The target is a putative Se/S carrier protein-like domain-containing protein from Bacillota.

Target sequence: MDKNLAREKKKRLIITFETTTAPLKLDIKGKACGIPGRTIPLPSVISAGCGLAWRAELSDKECLIAFMKEHDIRWEAMYEIEMR

Starting binder sequence: GPFSKKEIERLIKKYRRKEKRIKKFYLYYVEELDEHPGENYEYKERRLQAAMRLVIKLLKLAHYLKEDPSKAAKMIPELDKEVEEFEEEEAQQ

Predicted starting complex, target first:
Amino acid sequence: MDKNLAREKKKRLIITFETTTAPLKLDIKGKACGIPGRTIPLPSVISAGCGLAWRAELSDKECLIAFMKEHDIRWEAMYEIEMR
Amino acid sequence: GPFSKKEIERLIKKYRRKEKRIKKFYLYYVEELDEHPGENYEYKERRLQAAMRLVIKLLKLAHYLKEDPSKAAKMIPELDKEVEEFEEEEAQQ
């Protein structure tokens, strides 16, 4: 597995949720289907109803929206945030 | 269920406090990797990932205390051990 000395800092897609049920459902169903991204702790610069967020790449946005709609996963908001 | 309503409320507060405490370590390592990227990278990255994993597990536990207390009860012994071990390692630095 190739890893840089440090992860590149760049704009990433952050999805927030009102409840914990939604990101957990996304995590479970997404892993089974190979959906991009992962759960992370909610970034400190964001206020949301739930302390779990989803981090992915900006290019993943349409794929994630389609997946969440297909599986009845409601999200709260989406942000573009620079992070490693 | 394994807990009364009053016990569930107490446990949620307890584990949210633990989650907040571990999240401070997570944020510390995020900053360390940003400001000192070439210094102890592998160690700091392992600590970041460990803290991240624990924050997520603690939030899951608080969720299951509300939604599935029996599942929460099964999670507690191992999660308590993991948090204790993480904090003991941090205290040695």

All structures and binding effects described here are computed, and only experiments could confirm them.

What does E45R, a charge reversal in the binder's second helix, do to the starting design?

Prediction: The modelled interface deteriorates sharply. In the starting design, which serves as the template until a variant outperforms it, E45 forms a salt bridge with target R7. Arginine would put one positive charge near another, so repulsion is a plausible cause, although this design cannot be placed reliably enough to read its new contacts.

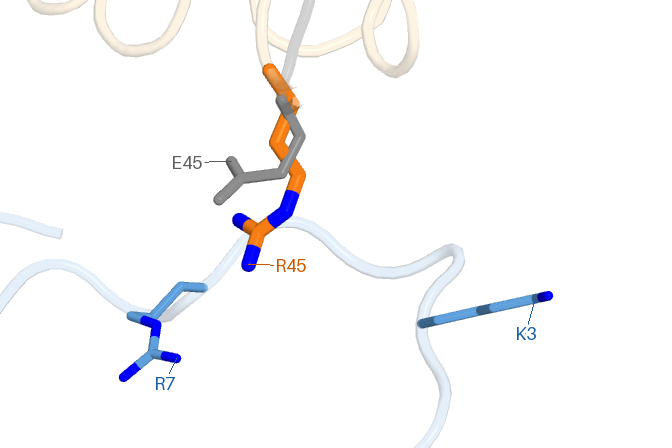
E45R is shown with target K3 and R7, with the old side chain in gray, the new one in orange and target residues in blue. Here and below, any dashes link polar atoms that lie close in one sampled model; the description keeps to bonds found in a majority of the models.

How does the binder respond to D34E, which lengthens an acidic side chain in the first helix?

Prediction: Predicted binding is greatly reduced. D34 makes a salt bridge with target R84, whereas the glutamate design has no dependable binding arrangement. Since the charge is preserved and only a methylene group is added, the result suggests that this site is sensitive to where the carboxylate sits.

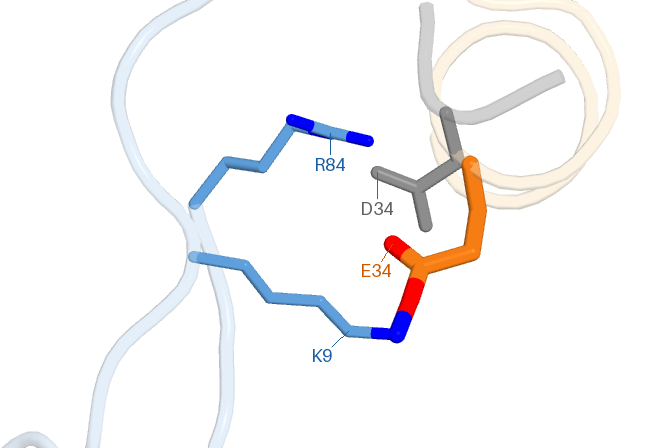
D34E is shown with target K9 and R84.

What happens when K23W puts a tryptophan in the first helix?

Prediction: There is a large reduction in predicted binding. K23 donates a hydrogen bond to the backbone of target L42. Tryptophan replaces a flexible chain and its terminal amine with a rigid double ring that probably cannot make the same bond, and the binder's position becomes uncertain.

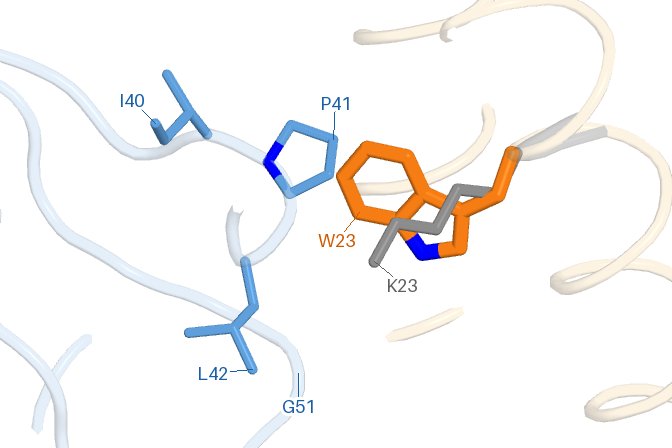
K23W is overlaid on the earlier design's pose, with target I40, P41, L42 and G51.

How does an uncharged residue fare at binder position 45, with E45L?

Prediction: The modelled interface deteriorates severely. Leucine cannot form the glutamate's salt bridge with target R7, and no trustworthy complex emerges. Repulsion cannot explain this result, so the two changes at this position together suggest that the starting design depends on the glutamate itself.

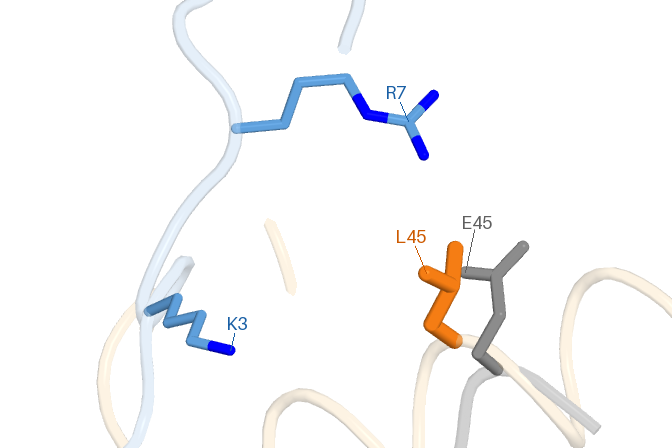
E45L appears alongside target K3 and R7.

What follows from Y26Q, which trades an aromatic ring for an amide in the first helix?

Prediction: Predicted binding is much reduced. Y26 rests against target P41, a favorable kind of pairing because aromatic faces fit well against proline rings. Glutamine is smaller and more polar, and likely cannot supply that surface, though the resulting complex is too uncertain to show what it does instead.

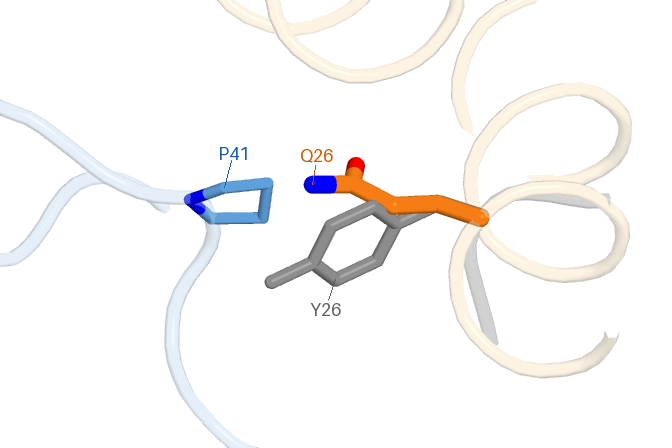
Y26Q is overlaid on the earlier design's pose, with target P41.

What is the effect of M52D, which introduces a negative charge in the second helix?

Prediction: Predicted binding is improved, and this design becomes the template. M52 lies against target R38, I40 and P41. Aspartate keeps the contact with P41 and forms a salt bridge with R38, so complementing the arginine's charge probably accounts for the gain.

Elsewhere, binder I56 picks up target I40, and binder H63 gains a hydrogen bond to target T20. The bridge from binder E45 to target R7 disappears, so that pair is not required in every design.

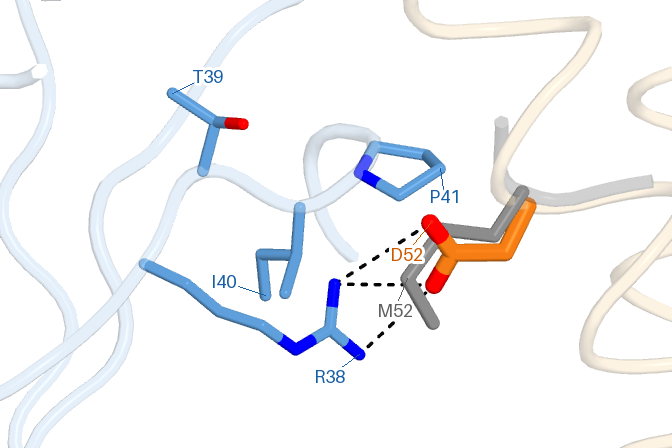
M52D is shown with target R38, T39, I40 and P41.

With D52 in place, what does I56F do in the second helix?

Prediction: The modelled interface deteriorates markedly. I56 fits against target T39, I40, P41 and L52. Phenylalanine keeps T39 and L52 but exchanges the others for target L24 and D27, and the binder shifts. Contacts form elsewhere, including the bridge from binder E45 to target R7, while binder D52 leaves target P41 and binder H63 loses its hydrogen bond. The ring seems too bulky for the original fit.

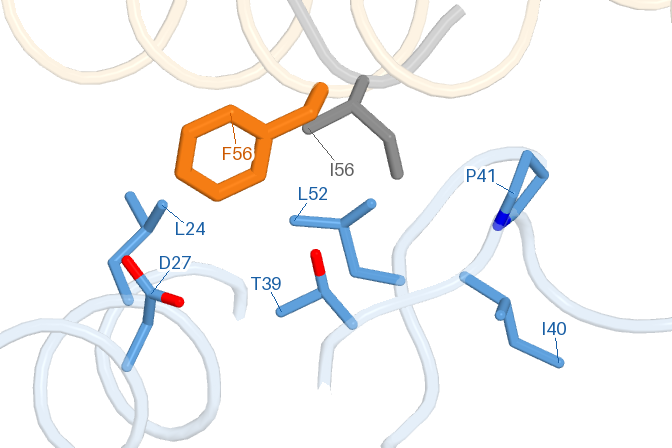
I56F is shown among target L24, D27, T39, I40, P41 and L52.

What about a phenylalanine one turn farther along that helix, with K60F?

Prediction: This change greatly reduces predicted binding. K60 touches target L24; the ring reaches target D27 and L52 as well, and binder Y64 also meets L24. Binder L27 loses its contact with target S44. These contacts do not readily explain the loss, although replacing a positive charge near the target's acidic D27 may contribute. Touching more residues does not guarantee a better design.

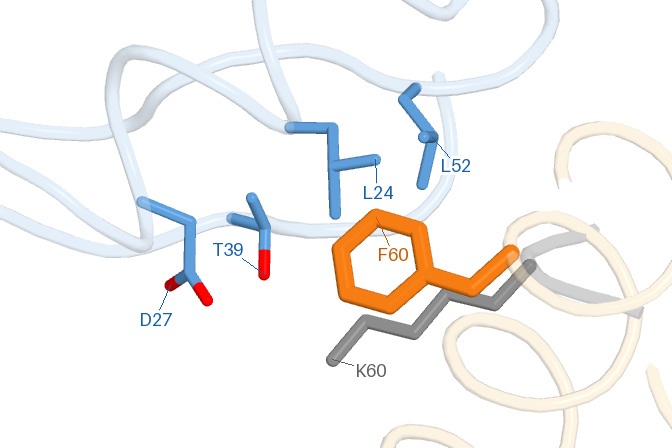
K60F is drawn with target L24, D27, T39 and L52.

How does the template respond to K23L, an aliphatic replacement in the first helix?

Prediction: Predicted binding is strongly reduced. Leucine's side chain cannot donate the lysine's hydrogen bond to the backbone of target L42, and the binder has no well-defined placement. Both leucine and the much larger tryptophan fare poorly here, which points to a need for lysine's reach and amine more than to a simple size limit.

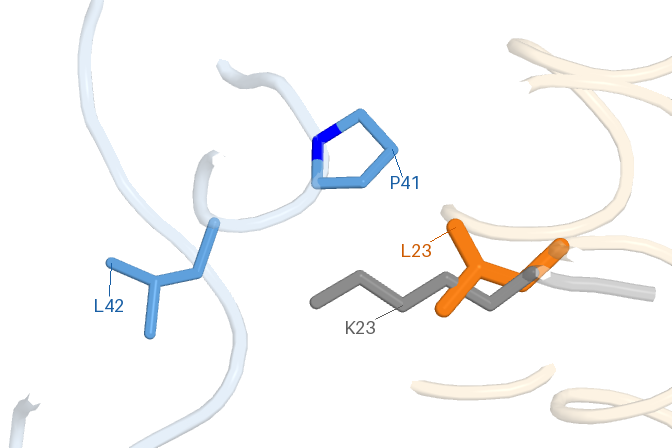
K23L appears with target P41 and L42.

What comes of V55F, which enlarges a hydrophobic residue in the second helix?

Prediction: A severe deterioration of the modelled interface follows. V55 sits against target P41, which binder Y26, D52 and I56 also touch. There may be no room for a phenyl ring among these neighbors, but the new complex is too poorly defined to confirm a clash.

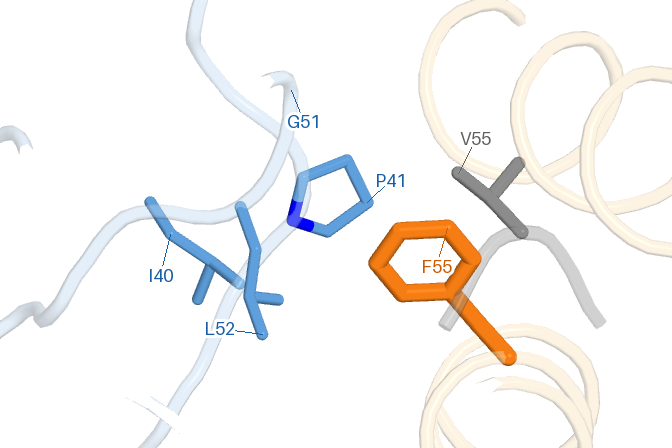
V55F is shown with target I40, P41, G51 and L52.

What does L59I do by moving a side-chain branch point in the second helix?

Prediction: Predicted binding is essentially unchanged, and the template keeps L59. Both isomers contact target G51 and L52, suggesting that either shape suits this hydrophobic spot. Binder E45 regains its salt bridge with target R7 while binder H63 loses its hydrogen bond to target T20, and these differences may offset each other.

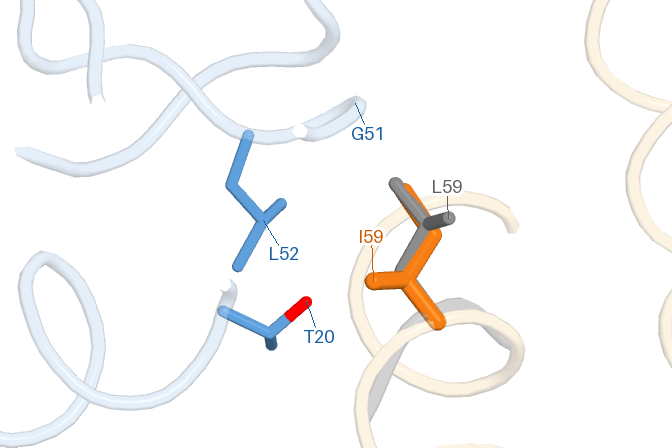
L59I is drawn with target T20, G51 and L52.

How does P37V, in the loop between the two helices, affect the design?

Prediction: The modelled interface deteriorates substantially. P37 only grazes target R84, and valine makes no consistent contact with the target. Binder K60 even gains a salt bridge with target D27, so the contacts leave the result unexplained. One possibility is that proline's restricted backbone helps shape the loop and position nearby binder residues such as D34.

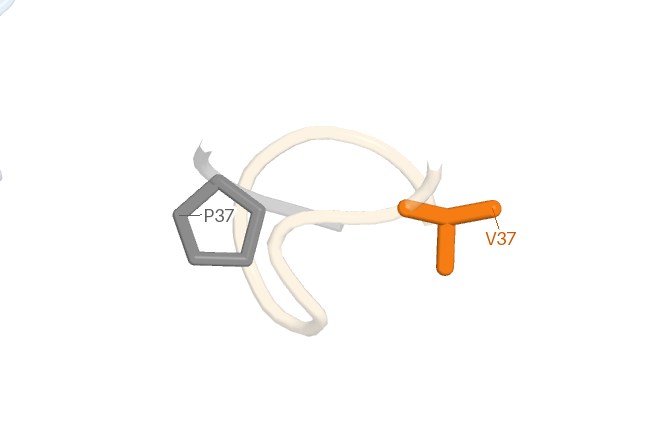
P37V is shown with the old binder overlaid on the new pose and no target residue near enough to draw.

What happens when D52E lengthens the acidic side chain introduced in the second helix?

Prediction: The modelled interface improves, and E52 is carried forward in the template. Like aspartate, glutamate pairs with target R38 and touches target P41, and the bridge from binder E45 to target R7 returns. The extra reach may let both salt bridges form comfortably at once. The same substitution is damaging at binder position 34, so the preferred length of an acid depends on its site.

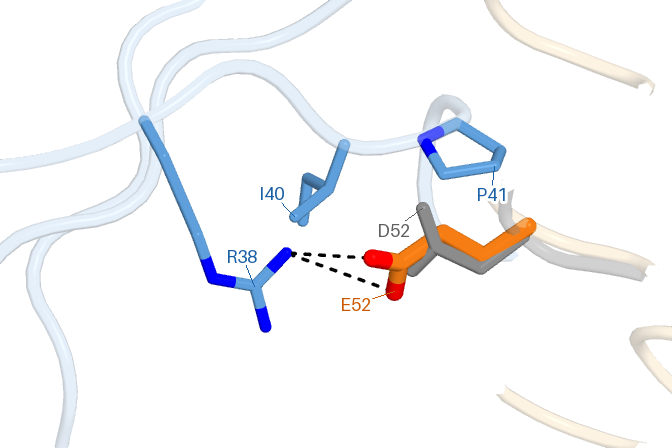
D52E is shown with target R38, I40 and P41.

What difference does A62I make by adding bulk to the second helix?

Prediction: Predicted binding stays about the same, so the template retains A62. Neither alanine nor isoleucine holds a lasting contact with the target, which probably explains why the added hydrophobic surface has little effect.

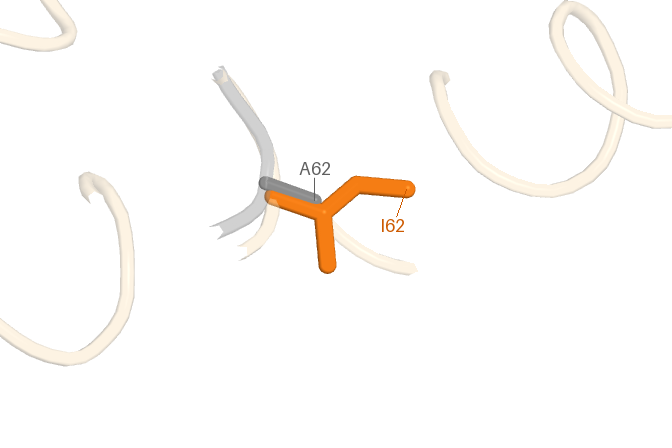
A62I is shown with no target residue close enough to be drawn.

How does L27D, which swaps a hydrophobic residue for an acid in the first helix, turn out?

Prediction: Predicted binding is improved, making this design the template. Binder L27 lies against target S44, whereas aspartate only brushes it, and binder K23 gains a contact with target P41. A shorter, polar residue may suit the serine's surroundings and let the lysine settle closer. The benefit could therefore be indirect, since the aspartate shows no new bond to the target.

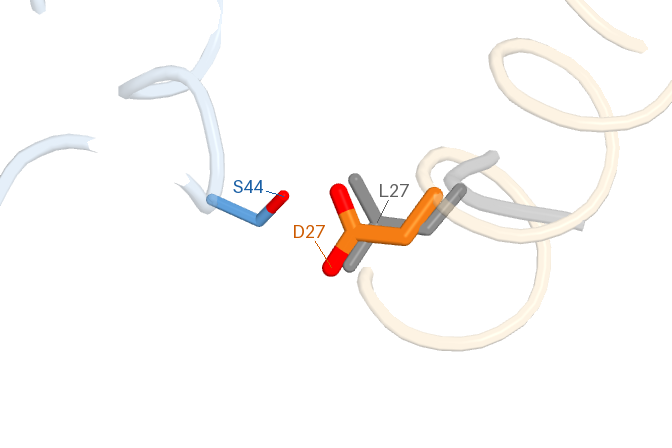
L27D appears with target S44.

What results from G38I, which gives a loop glycine a branched side chain?

Prediction: The design is roughly level with the template in predicted binding, and G38 stays. Glycine makes only glancing contact with target L5, and isoleucine finds no regular partner on the target. Neighboring binder P37 comes to rest against target R84, with no clear benefit.

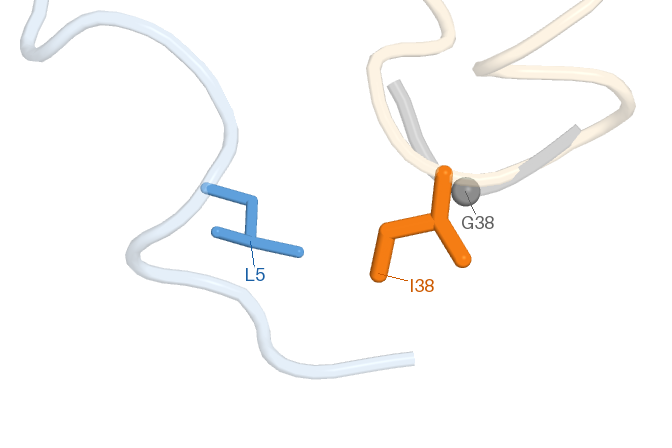
G38I is drawn with target L5.

The best design overall is L27D+M52E, with predicted binding greatly improved over the start and an interface that is modelled with confidence.

Its sequence: GPFSKKEIERLIKKYRRKEKRIKKFYDYYVEELDEHPGENYEYKERRLQAAERLVIKLLKLAHYLKEDPSKAAKMIPELDKEVEEFEEEEAQQ

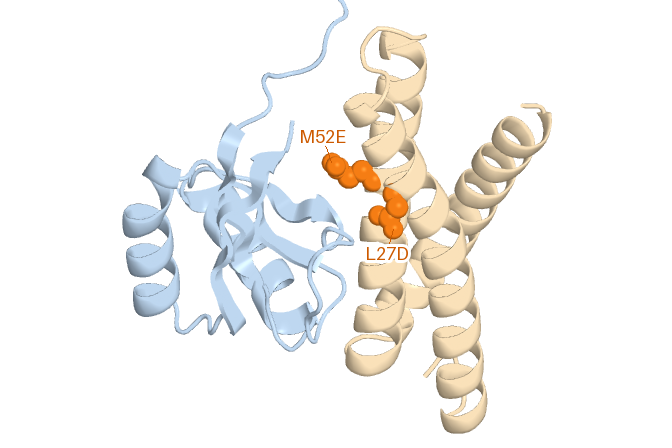
The whole final complex is shown with the target in pale blue, the binder in pale orange and the side chains of L27D+M52E as orange spheres.

For this target, the predictions favor a binder that fits closely around target P41 and the nearby T39, G51 and L52. On the binder, that means an aromatic ring at Y26, compact aliphatic side chains at V55 and I56, and leucine or isoleucine at 59. Lysine is preferred at 23, where it touches target P41 and bonds to the backbone of target L42, and at 60, beside target L24. Binder H63 meets target T20, T21 and L24, and binder Y41 meets target A6, although no design tests either position.

Around this center, the predictions favor acids matched in length to the target's basic residues: binder D34 for K9 and R84, binder E45 for R7, and binder E52 for R38. They also prefer aspartate to leucine at binder position 27, and proline to valine at 37. The changes to avoid are phenylalanine at 55, 56 or 60, hydrophobic replacements for K23, glutamine at 26, a longer acid at 34 and removal of the acid at 45. Isoleucine at 38 or 62 is tolerated but brings no predicted gain in binding.